Biochemist: The target is a DUF1659 domain-containing protein from Desulfitobacterium hafniense: MTVISTPLVTEMILRYQTGMVNGSPVIRQKSISWLKTDTADEDIYEVAVALFELLDYPLISVTRNNRFELIEE

The starting binder is an antibody Fv: VH: QVQLQETGGGLVQPGGSMKISCVTSGFNLGTFWISWVRQSPGKGLEWVAEIRNGRRRTTTYYAPSVKGRFTVSRDDSQNMVYLQMNNLRAEDTGIYYCAQGLPFIFLMIYWGQGTTVTVSS VL: DIVLTQTPLTLPVSPGQRATISCRASQSLELGNFDHLNWYQQKPGQPPKLLVHADFGPISGVPARFSGSGSGTDFTLTIHPVEPEDFATYYCQQSLEYPATFGGGTKLEIK

A model of the two together, with the target as the first chain:
């Protein structure tokens, strides 16, 4: 039995701080979906940095999420 | 400092051809997407074409109103983006802007001042 | 193609008042938890200027009196208080699918 993994989708997940409530940071998360599965990590990161240079919110993290389908060959 | 400047507009007869250019500076043209947007009194703002970065491959997209007639291209070594317009029609008349687009989320952040294309007999 | 309908077409207001501009999309602009809608300001003789993103709000350097709200198919740009330099035409634009499309514009005028 041979199982192969086939890439399906890639998304980038952005976490950033929009404020403080009662001394606790308010964190928001946005997902940008349907990136090509062969998108480079450098391109994802460059876009996140460029976007948050246009915004006054601190960027906390950039995450790449990949989904695969497992199928029997 | 990001700058875009369109050149090459003018008067052209219906059925004619024209090539307009977008000169860029202050950013890496090879990593950003460039869109062409036109504006006319009768139709407002209309996205026309886009060329994506060439890091992996160059991809182009066109509005249905211009597909088959217009071709967008770029020369990253000269910081130039081009729009070749063929078989021009009266409805192609307008101010043509190039704009720097942020990949994936498609924000048209910086725009040029525009170049006027007039298609008239 | 996604059609964006802006109302009103012309909005007369006095400086100091609130301006509310609506953009309605022919289909939802939400993908995941992200709304693909942008707002632009255009003054006569100038190109459009990116102003507000539906989810991220005003772009850095945009005055706090500008705000965006809404999601899915219904979006609002609010200007409060209106200042003399805010009299311009405002466009919404969707970036969900090709072709990218713009609303017809709302001209903010001095009353």
């Amino acid at each position: 039995m041979t199982v192969i993994s086939t890439p399906l989708v890639t998304e980038m997940i952005l976490r950033y701080q929009t404020g403080m409530v009662n001394g606790s940071p308010v964190i928001r998360q946005k997902s940008i979906s349907w990136l090509k599965t062969d998108t480079a990590d450098e391109d994802i990161y460059e876009v996140a940095v460029a976007l948050f240079e246009l915004l006054d919110y601190p960027l906390i993290s950039v995450t790449r999420n990949n989904r695969f389908e497992l199928i029997e060959e | 400092q990001v700058q875009l400047q369109e050149t090459g507009g003018g008067l052209v007869q219906p059925g004619g051809s024209m090539k307009i250019s977008c000169v860029t500076s202050g950013f890496n043209l090879g990593t950003f997407w460039i869109s062409w947007v036109r504006q006319s009194p009768g139709k407002g703002l209309e996205w026309v074409a886009e060329i994506r970065n060439g890091r992996r491959r160059t991809t182009t997209y066109y509005a249905p109103s211009v597909k088959g007639r217009f071709t967008v291209s770029r020369d990253d070594s000269q910081n130039m983006v081009y729009l070749q317009m063929n078989n021009l029609r009266a409805e192609d008349t307008g101010i043509y802007y190039c704009a720097q687009g942020l990949p994936f989320i498609f924000l048209m952040i910086y725009w040029g001042q525009g170049t006027t294309v007039t298609v008239s007999s | 193609d996604i059609v964006l309908t802006q109302t009103p077409l012309t909005l007369p207001v006095s400086p100091g008042q609130r301006a509310t501009i609506s953009c309605r999309a022919s289909q939802s602009l939400e993908l995941g938890n992200f709304d693909h809608l942008n707002w632009y300001q255009q003054k006569p003789g100038q190109p459009p200027k990116l102003l507000v993103h539906a989810d991220f709000g005003p772009i850095s350097g945009v005055p706090a009196r500008f705000s965006g709200s809404g999601s899915g198919t219904d979006f609002t740009l609010t200007i409060h208080p209106v200042e003399p330099e805010d009299f311009a035409t405002y466009y919404c634009q969707q970036s969900l699918e090709y072709p990218a499309t713009f609303g017809g514009g709302t001209k903010l005028e001095i009353k």

What does the site look like?

Structural biologist: It has a helical face, acidic at D43 and E46 and hydrophobic from V47 to L54, beside a strand and loop bearing K30, I32 and W34. All structures and outcomes here are computed, not measured. Binder residues carry VH or VL, the others are the target's, and numbering runs sequentially along each chain.

Biochemist: Is binding better after VH L102->I + VL L31->K + VL F34->L + VL A100->F?

Structural biologist: Not better; it's predicted to be about the same, so the starting design remains the parent. VH I102 keeps L51 but loses V47, VL K31 keeps W34 but loses S33, and VL L34 trades I32 for W34. VL F100 makes no lasting contact.

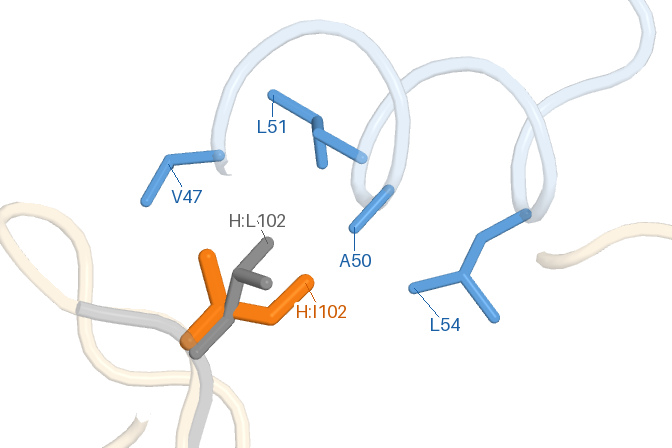
VH L102->I, old side chain gray and new orange, with target V47, A50, L51 and L54 in blue. Throughout, dashed lines are the polar contacts of just the one model drawn; the text follows the consensus of the predictions, so the two can differ.

Biochemist: Would VH R55->E + VH L102->N + VL D55->E hurt the binder's grip?

Structural biologist: Yes, it would weaken predicted binding. VH R55 forms salt bridges with D43 and E46, whereas glutamate brings a like charge near D38. Polar VH N102 only grazes V47 and L51, where leucine packs. Either loss could matter; VL E55 preserves the bridge to K30.

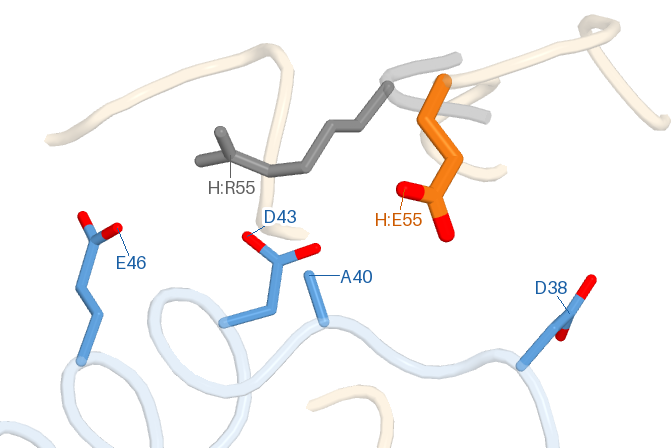
VH R55->E with target D38, D43 and E46.

Biochemist: If VH T31->K + VH P103->K + VH I109->A were made, would binding suffer?

Structural biologist: No, modelled binding improves, and this becomes the parent. VH K103, in CDR-H3, keeps proline's contact with V47 and adds salt bridges to D43 and E46. VH K31 rests against E46, and VH A109 still reaches L54. Charge complementarity probably helps, though no change is isolated.

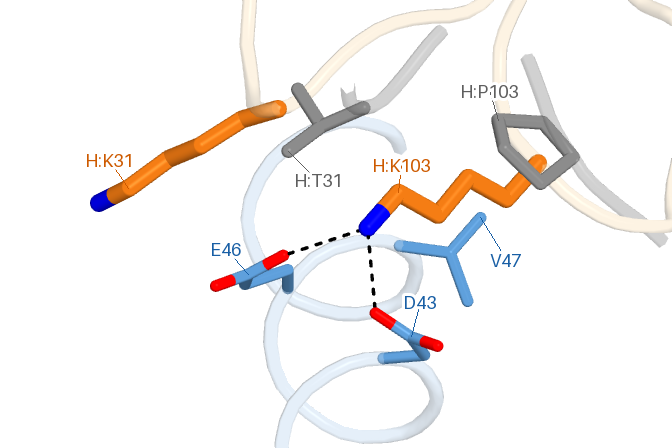
VH P103->K and VH T31->K with target D43, E46 and V47.

Biochemist: Does VH R57->S + VH L102->I + VL F34->M reduce the hold on the target?

Structural biologist: No, the computed hold is essentially unaffected, and the parent stays. VH I102 retains A50 and L54 but gives up V47 and L51, while VL M34 moves from I32 to W34. New contacts with W34 from VH F104 and VL H36 may compensate. VH position 57 has no stable contact either way.

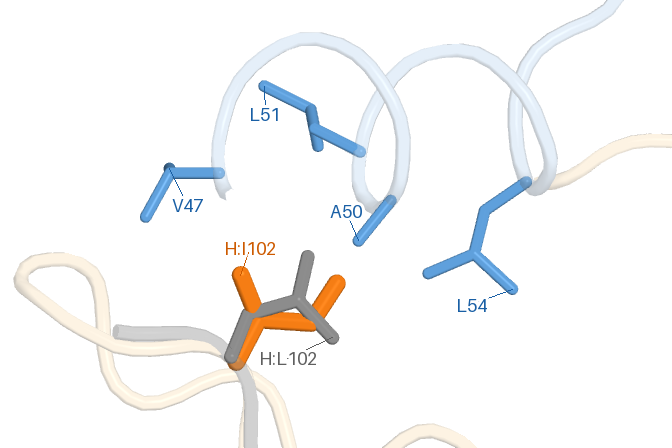
VH L102->I with target V47, A50, L51 and L54.

Biochemist: Is binding better after VH L102->R + VL L31->M + VL F34->V?

Structural biologist: No, it's predicted to be worse. VH R102 hydrogen-bonds to the backbone of A50 but leaves V47 and L51, suggesting that a charge suits this hydrophobic patch poorly. In CDR-L1, VL M31 loses S33, while VL V34 keeps I32.

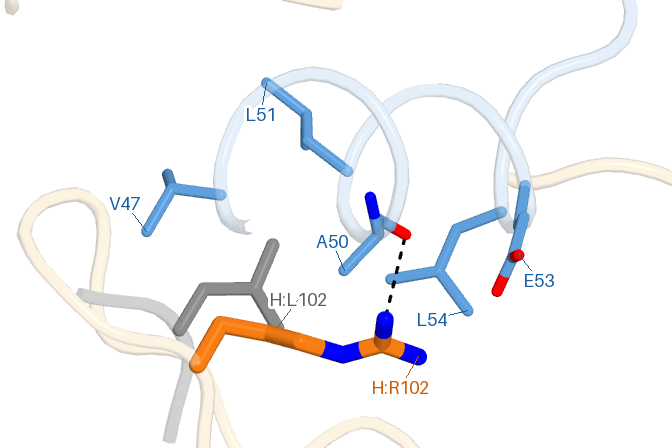
VH L102->R with target V47, A50, L51 and L54.

Biochemist: Would the VH G30->R + VH R56->Y + VL F34->M mutant hurt the grip?

Structural biologist: No, binding is expected to hold steady, so the parent stands. VH Y56, in CDR-H2, exchanges arginine's hydrogen bond to the D38 backbone for a hydrogen bond and packing with D43, perhaps an even trade. VL M34 keeps I32, and VH R30 finds no partner.

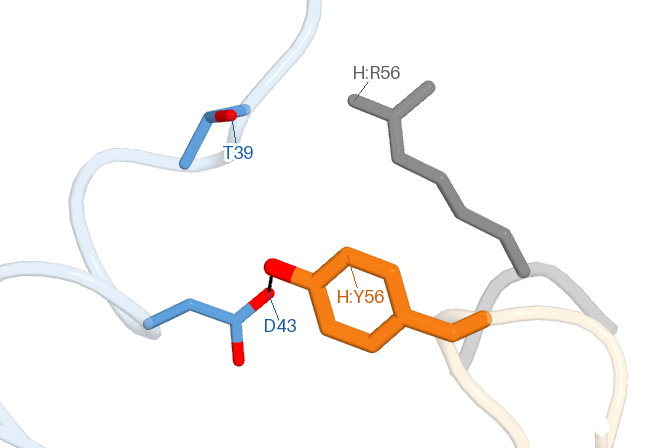
VH R56->Y, with the old binder overlaid on the new pose, beside target T39 and D43.

Biochemist: With VH R56->Y + VH L102->I + VL G32->L + VL I59->M, would binding suffer?

Structural biologist: No, predicted binding improves, making this the parent. VL L32 lies against S33 and W34, where glycine hardly reaches S33, and VL F34, VL H36 and VH F104 also engage W34. VL M59 meets L55, VH Y56 bonds to D43, and VH I102 covers V47 and A50. Both VH changes appear in earlier neutral mutants, so the VL changes or the combination may be responsible.

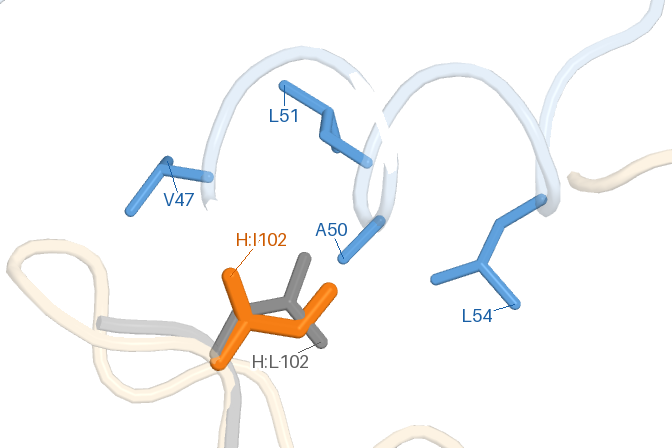
VH L102->I with target V47, A50, L51 and L54.

Biochemist: Does VH G54->R + VH T58->Y loosen the hold?

Structural biologist: No, the modelled hold becomes firmer, and both changes carry forward. Neither CDR-H2 position touches the target consistently, before or after, so the contacts don't explain the gain.

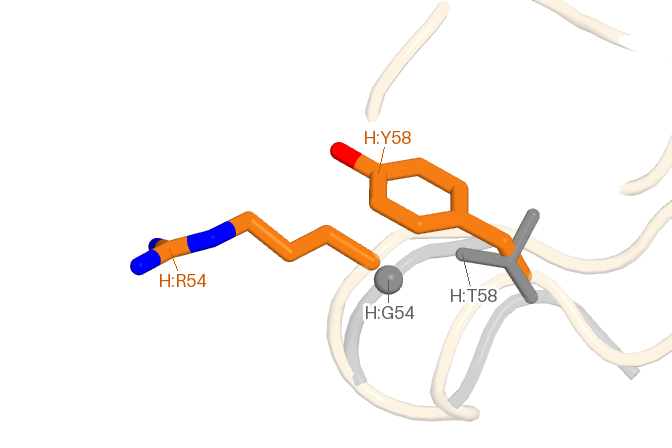
VH G54->R and VH T58->Y, with no target residue near enough to draw.

Biochemist: Is binding better after VH N28->D + VH F104->L + VL F34->M?

Structural biologist: Not better; the prediction is about unchanged, and the parent stays. VH L104 loses T39 but preserves packing against L35, D43 and V47, along with its backbone hydrogen bond to W34, so the ring seems dispensable. VL M34 keeps I32 and W34, and VH D28 doesn't engage the target.

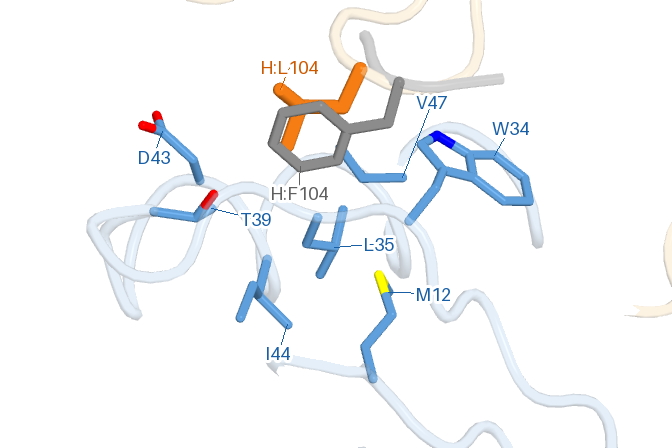
VH F104->L with target W34, L35, T39, D43 and V47.

Biochemist: Would VH G101->T + VH F104->L + VL A100->F hurt the grip?

Structural biologist: No, it would improve the predicted grip, and this is the new parent. VH L104 behaves as before, and again VH K103 gains packing with E46 and VH I105 with V47. Since the previous mutant shares those features, they don't explain the improvement. VH T101 and VL F100 lack stable target contacts, but might shape the loops.

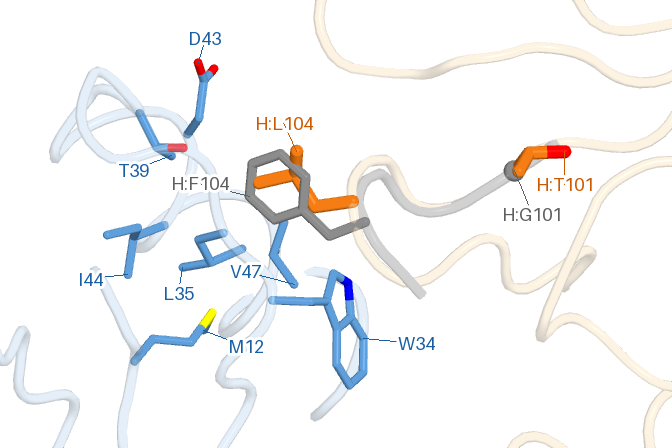
VH F104->L and VH G101->T with target W34, L35, D43 and V47.

Biochemist: If VH I102->G + VH K103->I + VL L32->G were made, would binding suffer?

Structural biologist: Yes, computed binding suffers badly. VH G102 has no side chain to cover V47, A50 and L51. VH I103 keeps V47 but cannot form salt bridges with D43 and E46. VL G32 swaps packing against S33 and W34 for a backbone hydrogen bond to S33. Losing hydrophobic contact and charge pairing together probably explains the large drop.

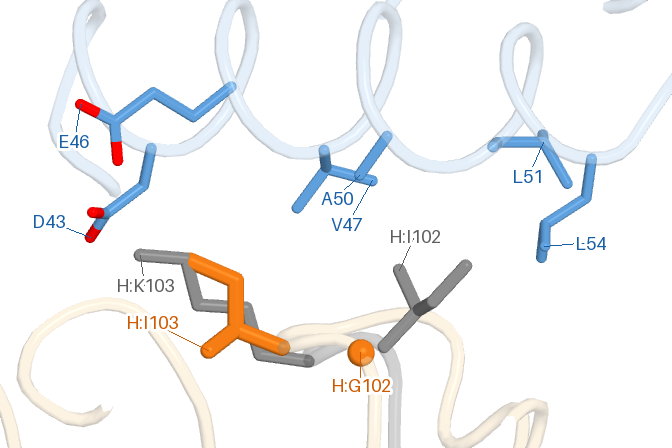
VH K103->I and VH I102->G with target D43, E46, V47, A50 and L51.

Biochemist: Does VH Y56->P + VL S60->R reduce how well the binder holds on?

Structural biologist: No, the predicted hold is much the same, and neither change is kept. VL R60, in CDR-L2, adds a salt bridge with D56 and hydrogen bonds to the backbone of F52, E53 and L55. VH P56 abandons D43. Gain and loss may cancel, or both may be small.

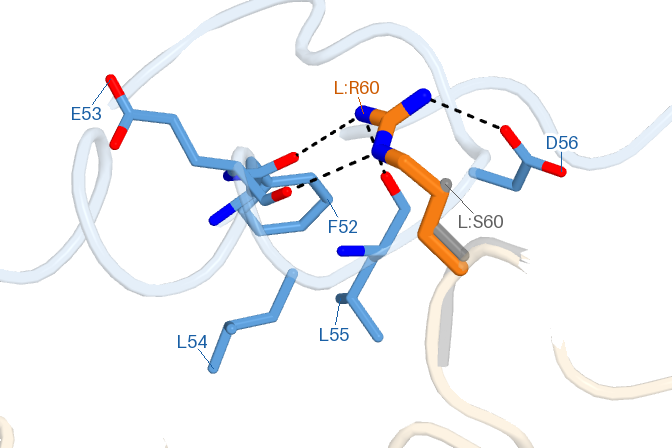
VL S60->R with target F52, E53, L54, L55 and D56.

Biochemist: Is binding better after VH R55->A + VH Y56->S + VL L32->V?

Structural biologist: No, it's worse in the model. The shorter VH side chains surrender the salt bridge and hydrogen bond to D43. VL V32 reaches S33 but not W34, and VH L104 loses its backbone bond to W34. Reach may matter at both patches.

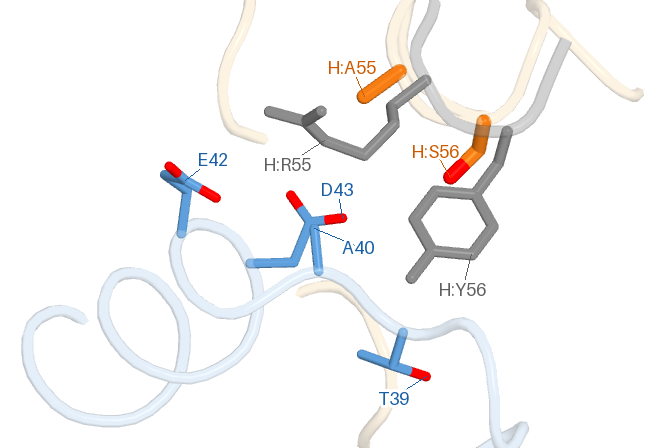
VH R55->A and VH Y56->S with target T39, A40, E42 and D43.

Biochemist: Would VH K103->N + VL D55->V + VL S60->Y hurt the grip?

Structural biologist: Yes, it's expected to weaken binding. Neutral VH N103 loses the salt bridges to D43 and E46, and VL V55 still touches K30 but cannot pair with its charge. VL Y60 keeps the backbone bond to L54, with packing replacing the hydrogen bond to D56. The missing salt bridges are the likeliest cause.

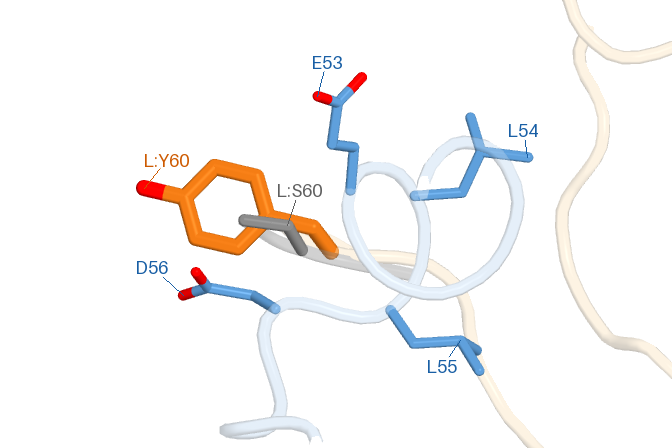
VL S60->Y with target E53, L54, L55 and D56.

Biochemist: With VH R55->L + VH I102->A + VH I105->F + VL F56->L, would binding suffer?

Structural biologist: Yes, predicted binding suffers severely. The mutant cannot be placed reliably on the target, so its contacts are unknown. In the parent, VL F56 nestles among L14, Y16, K30, L51 and L55, and VH I105 among I32, W34, V47 and L51. Shrinking one and enlarging the other might spoil the fit, as might trimming VH I102 or removing the charge of VH R55.

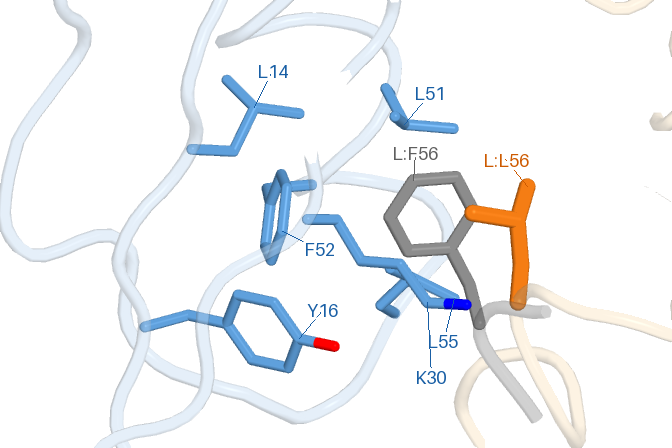
VL F56->L with target L14, Y16, K30, L51 and L55.

Biochemist: Does VH F32->L + VH R55->M + VH F106->L weaken the hold?

Structural biologist: Yes, the computed hold is reduced. VH M55 is long but uncharged and only brushes D43, which suggests that arginine's charge matters. However, VH L32 also loses A50, and VH L106 loses a marginal contact with W34, so the cause may be shared.

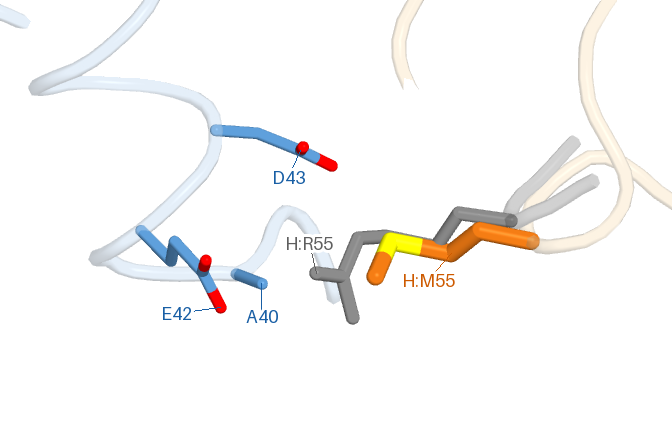
VH R55->M with target A40, E42 and D43.

Biochemist: Is binding better after VH L107->P + VL H36->D?

Structural biologist: No, it's predicted to be far worse. VL D36 loses histidine's packing against W34, and the backbone bond from VH L104 to W34 disappears. VH L107 only skims L51 and L54, so any harm from proline may come from distorting CDR-H3 more than from losing those contacts.

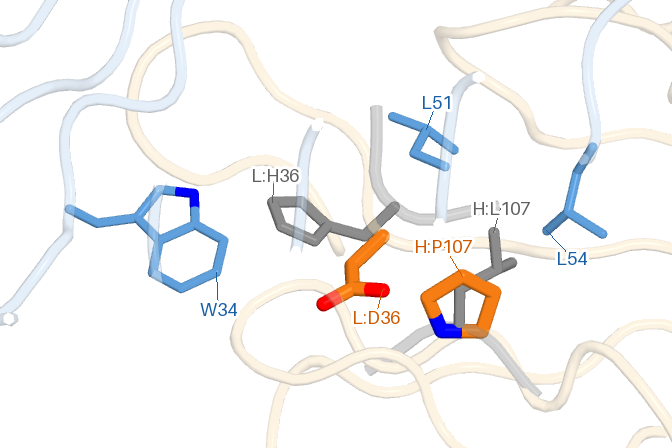
VH L107->P and VL H36->D with target W34, L51 and L54.

Biochemist: Which design comes out best?

Structural biologist: The last parent, predicted to bind far better than the start, with a confidently modelled interface. In VH it carries T31->K + G54->R + R56->Y + T58->Y + G101->T + L102->I + P103->K + F104->L + I109->A, and in VL, G32->L + I59->M + A100->F.

Its sequence is: VH: QVQLQETGGGLVQPGGSMKISCVTSGFNLGKFWISWVRQSPGKGLEWVAEIRNRRYRYTTYYAPSVKGRFTVSRDDSQNMVYLQMNNLRAEDTGIYYCAQTIKLIFLMAYWGQGTTVTVSS VL: DIVLTQTPLTLPVSPGQRATISCRASQSLELLNFDHLNWYQQKPGQPPKLLVHADFGPMSGVPARFSGSGSGTDFTLTIHPVEPEDFATYYCQQSLEYPFTFGGGTKLEIK

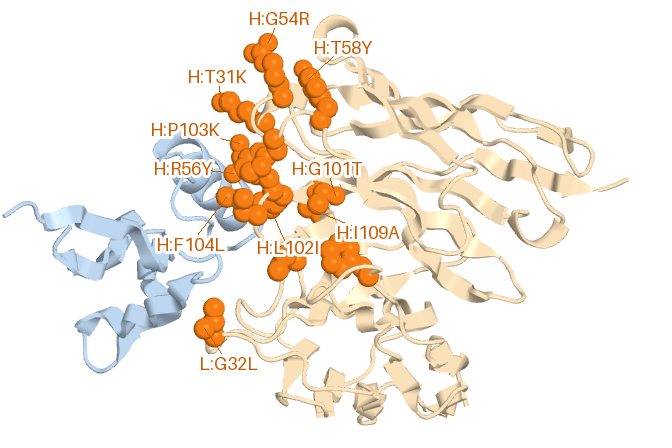
The final complex, target pale blue and binder pale orange, with side chains that differ from the start as orange spheres.

Biochemist: So what does this target want from a binder?

Structural biologist: The changes come in groups, so individual roles are inferred. The predictions favor long, positive side chains at VH 55 and VH 103, facing the acidic patch of D43 and E46, and an acid at VL 55 opposite K30. They favor aliphatic residues at VH 102 and VH 105 and leucine or phenylalanine at VH 104 over the hydrophobic helix face, with VL F56 spanning helix and strand. VL L32 and VL H36 pack against W34, while VL 34 tolerates several hydrophobic residues.

They disfavor neutralizing or reversing those charges, putting polar or tiny residues at VH 102, stripping the packing around W34, and, possibly, introducing proline at VH 107.